# A minibinder against a Rozella allomycis BRCT domain-containing protein

The starting design is a 71-residue minibinder that sets a helix and a small sheet against a BRCT domain-containing protein from Rozella allomycis.

Target sequence: MARTAKFLVALCRGIPILNRKWLEDSAVMNSFQPYDSYYLKDSAAEKKYGFKLRESLKSANENLLFKNIVIYITEGVKPDANTLRTIIQAAGGRIVTELDANINSEEKLIIISCDDDQKIWHEINEMSGLPIHSAEFILTGVLRQKVEFENHILLNK

Starting design: RKKKEEEESEEEEEEEEEFKKLLKVLKRIFKRARKNGGSGIVVLVEDDDFVVELEVDDDDFELFFEFVFEV

This is the structural model for those sequences.
Amino acid sequence: MARTAKFLVALCRGIPILNRKWLEDSAVMNSFQPYDSYYLKDSAAEKKYGFKLRESLKSANENLLFKNIVIYITEGVKPDANTLRTIIQAAGGRIVTELDANINSEEKLIIISCDDDQKIWHEINEMSGLPIHSAEFILTGVLRQKVEFENHILLNK
Amino acid sequence: RKKKEEEESEEEEEEEEEFKKLLKVLKRIFKRARKNGGSGIVVLVEDDDFVVELEVDDDDFELFFEFVFEV
Repeated sequence: MARTAKFLVALCRGIPILNRKWLEDSAVMNSFQPYDSYYLKDSAAEKKYGFKLRESLKSANENLLFKNIVIYITEGVKPDANTLRTIIQAAGGRIVTELDANINSEEKLIIISCDDDQKIWHEINEMSGLPIHSAEFILTGVLRQKVEFENHILLNK
Repeated sequence: RKKKEEEESEEEEEEEEEFKKLLKVLKRIFKRARKNGGSGIVVLVEDDDFVVELEVDDDDFELFFEFVFEV
């Protein structure tokens, strides 16, 4: 299991994520097989990141993870902003390019940065009064299907 | 260098041939499912070597393949 954009987007869309054996068995049986025993299994990744893939897929089918979440990403963040945008948008969130962008009362602004961008953190904190999170807010948040406002923090408010 | 490029080309050809066999299998399965009144399917199939997004509906057979050739 790799945390690729394709994998995370598929998870956000709530589509089945299966082992290739499903395809092989479907070919042998000459019919698409039920998914139940073919869901991708990676106990090490589930333990490492604290999630259950089948539970996360169920949650993604019931909810848009980043509904009403607005994300500002600093320039040095990895993976790059275009990759993160694809994932964020699949989860129902939106990206802004300015900290003073219009945010309605139901929305919450999340700031994503990295250590390489430390020089601007104090300015961002002064302008927003918000903590700064690593990209793990998105990446691990998608795996867990949780908006973890108090985790993955690089700078407290 | 030239030998390395030939080996990489041969590996790509083998993967392309394996992909074509996979596509034939998927097309055969789709044709049978359609005959049996099957509905559309959207799944991601992931393995160490490839990712396949299969999208099949009543009107068209669409296969979206994405190979994961990450080093």

The binder's first strand pairs with the target through backbone hydrogen bonds from L44 and E46. Its helix covers target L23, A27 and F32, and its acidic D47 and E53 meet basic side chains on the target. Target residues are always labelled as such, and all others are the binder's.

All structures and outcomes here come from computation, not from laboratory measurement. Each trial edits the template, meaning the best design so far.

## The helix and the first strand

Trial 1 makes I29->M, R32->W, V45->Q and L54->I. I29 lies against target S26, S31 and F32, and R32 hydrogen-bonds to target N30. V45 touches target R20 and W22, and L54 target W22 and F32. Predicted affinity falls. The variant cannot be placed reliably, so the cause is unclear, though polar glutamine may suit the tryptophan surface poorly.

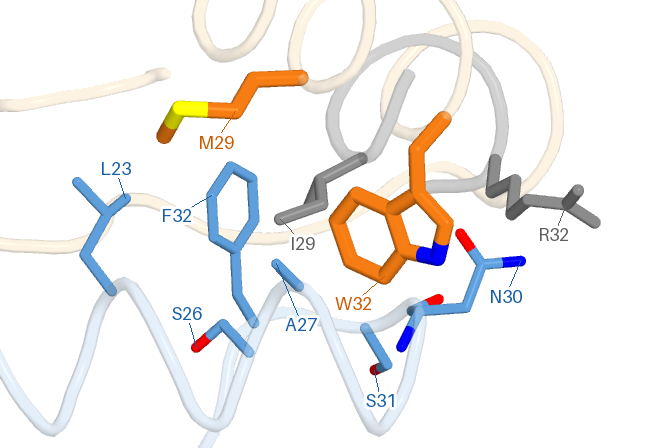
I29->M and R32->W overlaid on the template's pose near target N30 and F32, with old side chains gray, new ones orange and target residues blue. Here and below, any dashes link polar atoms that lie close in one sampled model; the description keeps to bonds found in a majority of the models.

Trial 2 combines L26->Q, R32->E, V45->I and D47->N. L26 rests on target L23 and D47 forms a salt bridge with target R20, while R32 and V45 sit as before. The result is a fall in predicted affinity, with no dependable pose. Making the helix's nonpolar face more polar is one possible cost.

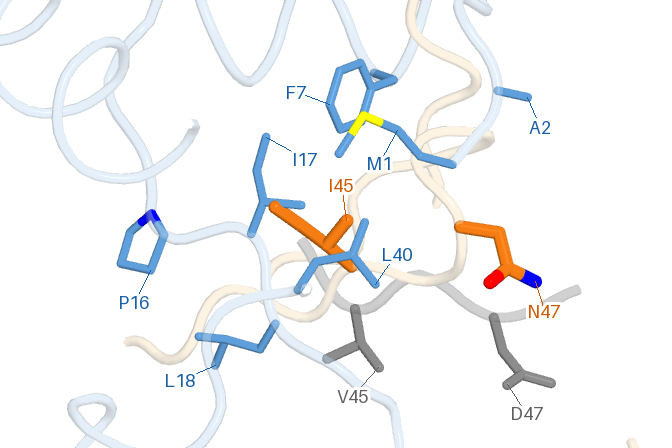
V45->I and D47->N overlaid on the template's pose, with target P16, I17 and L18.

Trial 3 brings F19->L, F30->W and E70->D. F30 only grazes target F32, and the other two have no lasting contact. Predicted affinity rises, and all three edits enter the template. W30 now packs against target F32. Its larger ring plausibly closes a gap, although this edit is not tested alone.

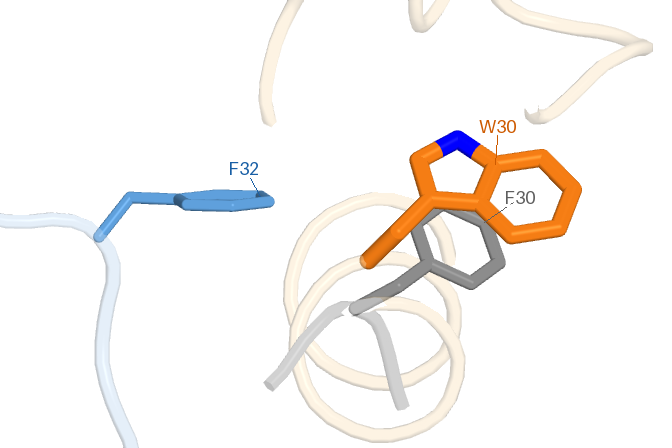
F30->W beside target F32.

Trial 4 tries L22->M, L44->V, V45->L and D47->V. In this template, L22 touches target E24, V45 target L23 and D47 target R20, while L44 nestles among target K6, F7, A10 and I17. Here predicted affinity falls, and the pose is too uncertain to give contacts. Valine may be too short to fill the site around L44.

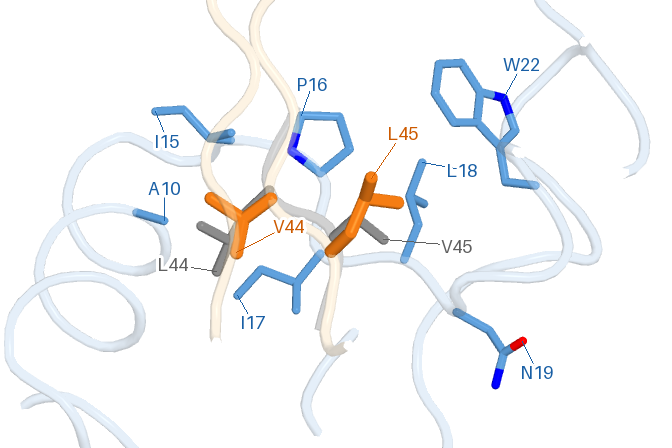
L44->V and V45->L with target A10, I17, L18 and W22.

Trial 5 pairs I41->L with V51->I. I41 sits against target F32, and V51 just brushes target T4 and K6. The pair brings a rise in predicted affinity and is carried forward. L41 keeps its partner and I51 settles onto target T4, although L44 loses target K6. The added reach of isoleucine may help, as may the changed branching at 41.

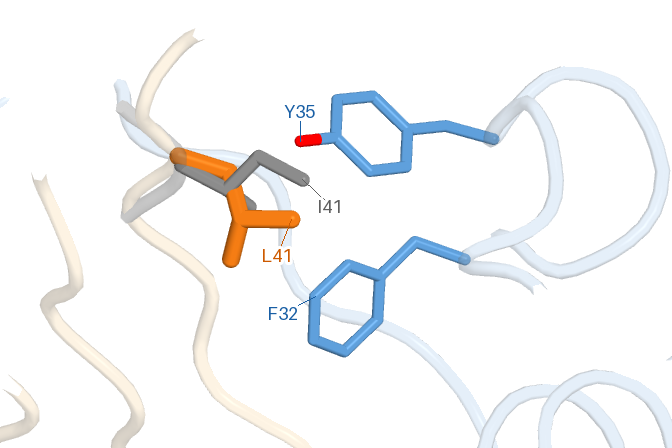
I41->L beside target F32 and Y35.

## The sheet, the helix and the target's basic residues

Trial 6 makes L23->M, F50->Q, E55->Y and F64->Y. Binder L23 skims target L23, F50 lies on target R20 and L23, E55 pairs with target R13, and F64 leans on target K6. Predicted affinity falls sharply. Q50 hydrogen-bonds to target R20, but the other new residues make no steady contact. That bond probably cannot repay the lost aromatic packing and salt bridge.

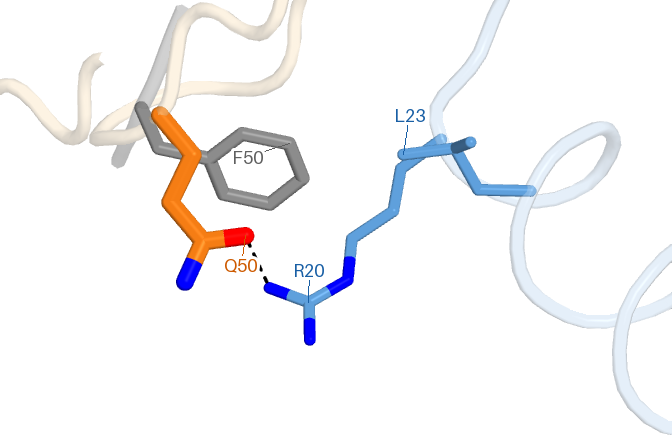
F50->Q with target R20 and L23.

Trial 7 combines V25->L, L26->R, L41->F and E53->K. V25 touches target A27, L26 target L23, S26 and F32, and L41 target F32. E53 forms salt bridges with target K6 and R13. A large fall in predicted affinity follows, and no trustworthy pose emerges. Plausible causes include arginine in a largely nonpolar patch and lysine facing positive charges.

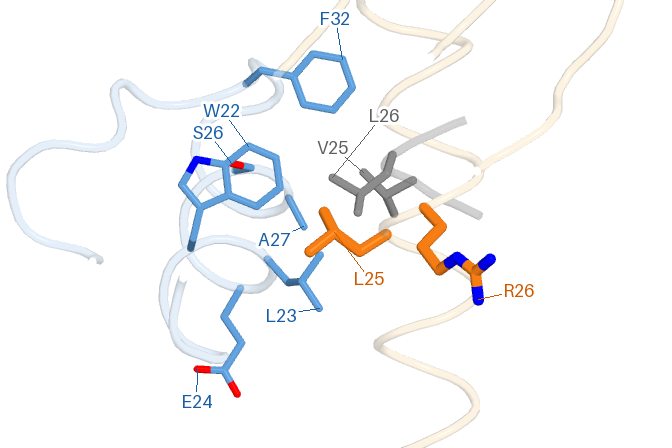
V25->L and L26->R overlaid on the template's pose near target L23, A27 and F32.

Trial 8 tests D47->T and L54->I. D47 holds its salt bridge with target R20, and L54 rests on target W22. Predicted affinity falls. T47 still touches the arginine, without the charge pair, while I54 only skims target W22 and L23. Either loss could contribute, since isoleucine branches nearer the backbone than leucine and fills space differently.

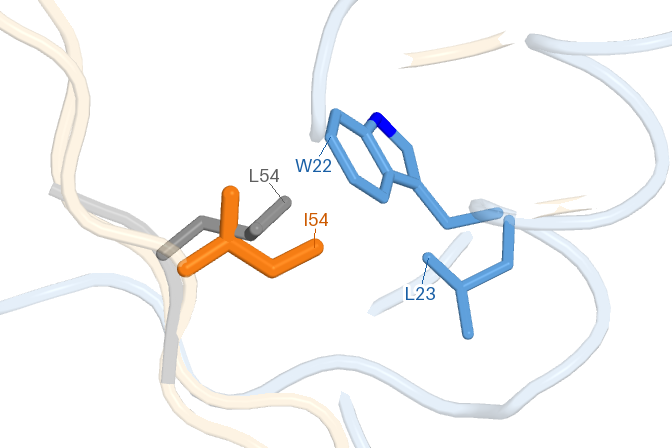
L54->I beside target W22 and L23.

Trial 9 repeats D47->T, this time with F64->D. The old residues contact target R20 and K6, respectively. Predicted affinity rises, and both edits join the template. T47 stays against target R20, D64 forms a salt bridge with target K6, and L44 regains that lysine. Since trials 8 and 9 share T47, their difference points to a benefit from D64, a cost from I54, or both.

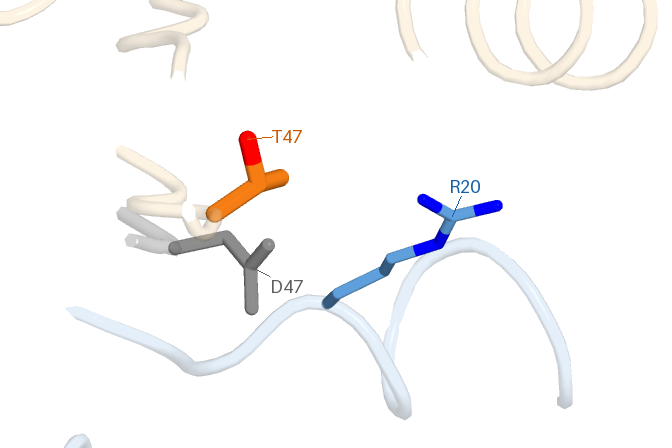
D47->T beside target R20.

Trial 10 makes L22->M, V45->Q and E46->F. L22 touches target E24, and V45 now lies among target L18, N19, W22 and L23. Besides pairing with target L18, E46 hydrogen-bonds to the backbone of target M1 and A2 and touches target L40. Predicted affinity falls steeply, leaving no reliable pose. A polar group in the nonpolar site at 45, or a bulky ring at 46, may disturb the strand pairing.

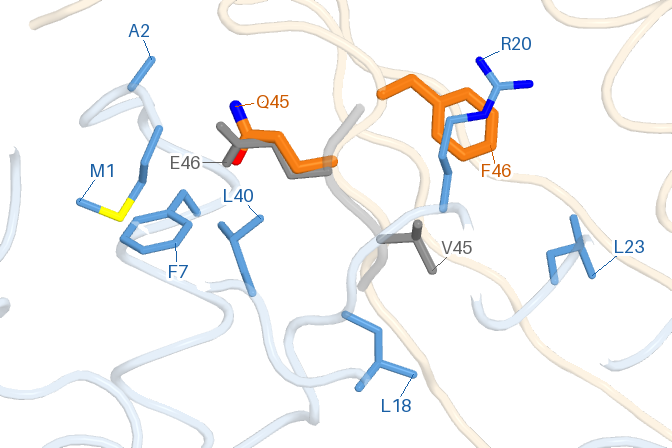
V45->Q and E46->F with target M1, A2, L18 and L23.

Trial 11 brings E10->A, G40->H, I51->V and E53->L. E10 and G40 have no steady partners, I51 touches target T4 and K6, and E53 bridges target K6 and R13. Predicted affinity is about level, so the template stays. V51 keeps only target K6, and L53 grazes target R13 and I15. New salt bridges from E55 to target R13 and from E66 to target K6 may compensate.

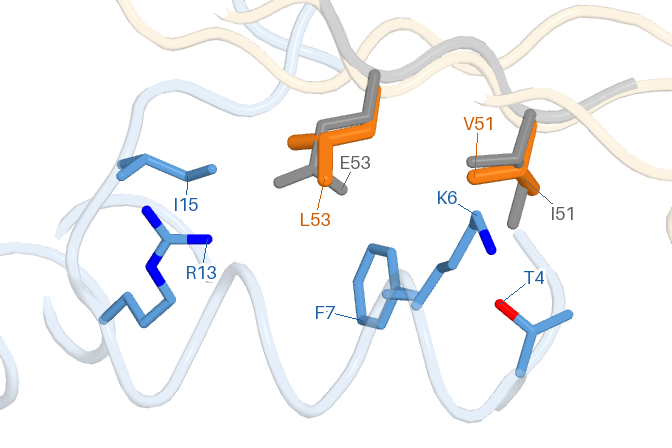
I51->V and E53->L with target T4, K6 and R13.

Trial 12 tries E15->Y, L23->I, T47->M and E66->K. E15 forms a salt bridge with target R20, which T47 also touches. Binder L23 brushes target L23, and E66 lies against target K6. There is a steep fall in predicted affinity. Of the new residues, only M47 holds a contact, still with target R20. Removing acids near basic residues, and reversing one charge, is a likely cost.

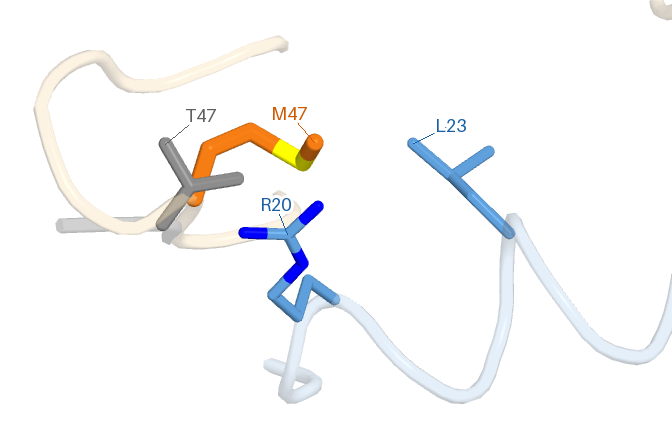
T47->M near target R20 and L23.

## Around the target's N-terminal segment

Trial 13 combines V25->S, I51->V and F69->D. V25 touches target A27, I51 target T4 and K6, and F69 lightly meets target A2 and T4. Predicted affinity falls. S25 keeps its partner, V51 loses target T4, and D69 only grazes that threonine. Salt bridges also vanish elsewhere, from E15 and E18 to target R20 and from E53 to target K6, suggesting a shift in how the binder sits.

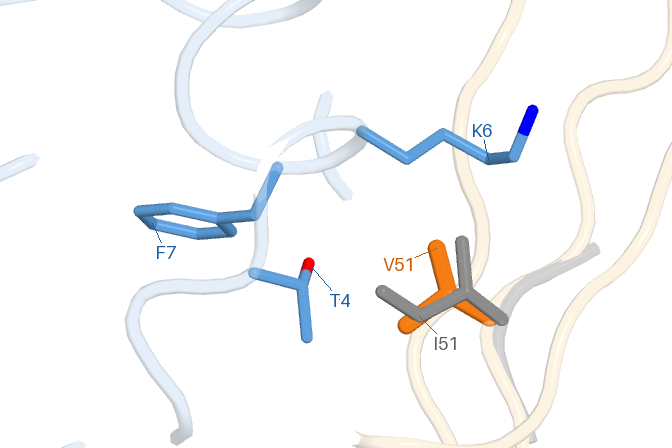
I51->V with target T4, K6 and F7.

Trial 14 pairs E46->Q with E66->P. E46 engages target M1, A2, L18 and L40, and E66 touches target K6. Predicted affinity hardly moves, and neither edit is kept. Q46 loses target M1 and A2 but retains the backbone pairing and target L40, while P66 brushes target T4. The pairing may matter more than the charge at 46.

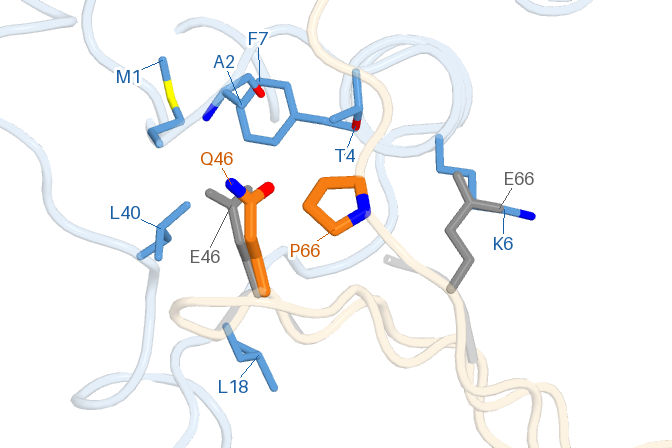
E46->Q and E66->P with target M1, T4, K6 and L18.

Trial 15 makes L22->M and L44->I. L22 rests on target E24, while L44 touches target K6, A10 and I17 and pairs with target P16 and L18. Predicted affinity falls a long way. M22 moves to target L23, and I44 keeps the same partners. Elsewhere, I51 loses target T4 and E66 loses target K6. These modest changes do not explain so large a fall, and neither edit is isolated.

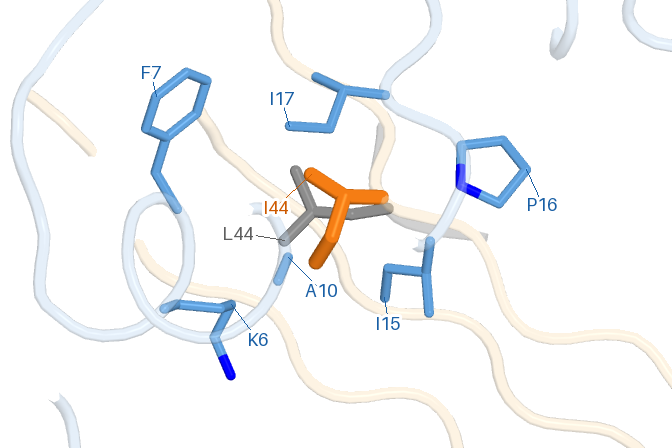
L44->I among target K6, A10, P16 and I17.

Trial 16 brings K20->L, D48->K, D49->Y and V68->I. V68 skims target A2 and T4, and the rest have no lasting contact. Predicted affinity rises, and all four edits are kept. I68 makes the same light touch and the others still lack partners, so their contacts leave the gain unexplained.

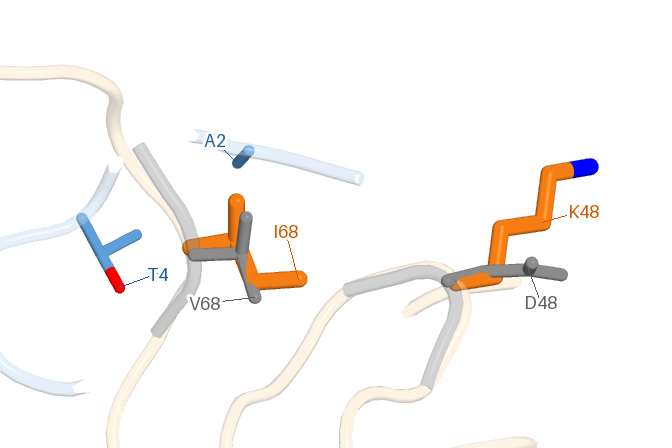
V68->I and D48->K, with target A2 and T4.

## The whole interface

The design from trial 16 is the best overall, with predicted affinity far above the start. It carries F19->L, K20->L, F30->W, I41->L, D47->T, D48->K, D49->Y, V51->I, F64->D, V68->I and E70->D. In its model, the tail residues D70 and V71 also hydrogen-bond to the backbone of target R3.

Final design: RKKKEEEESEEEEEEEEELLKLLKVLKRIWKRARKNGGSGLVVLVETKYFIVELEVDDDDFELDFEFIFDV

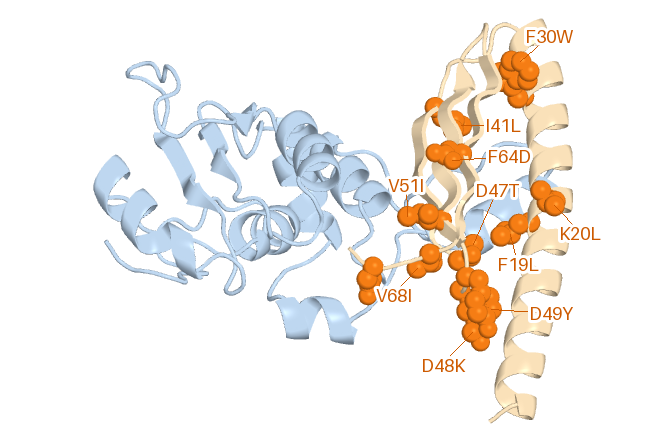
The final complex, with the target pale blue, the binder pale orange and side chains that differ from the start as orange spheres.

The predictions favor a first strand that pairs with target P16 and L18 through positions 44 and 46, with nonpolar V43, L44 and V45 along it. They favor hydrophobic cover for target F32 from L26, I29, W30 and L41, with L54 on target W22 and I51 by target T4. Acids suit the basic residues: E15 and E18 near target R20, and E53, D64 and E66 near target K6. The charges at 46, 47 and 53 appear individually dispensable in some combinations.

Every variant that replaces L22, L44 or V45 has lower predicted affinity, even with similar side chains, though always alongside other edits. With the same caveat, the predictions argue against polar residues at 25, 26 and 50, and against lysine facing target K6 or R13.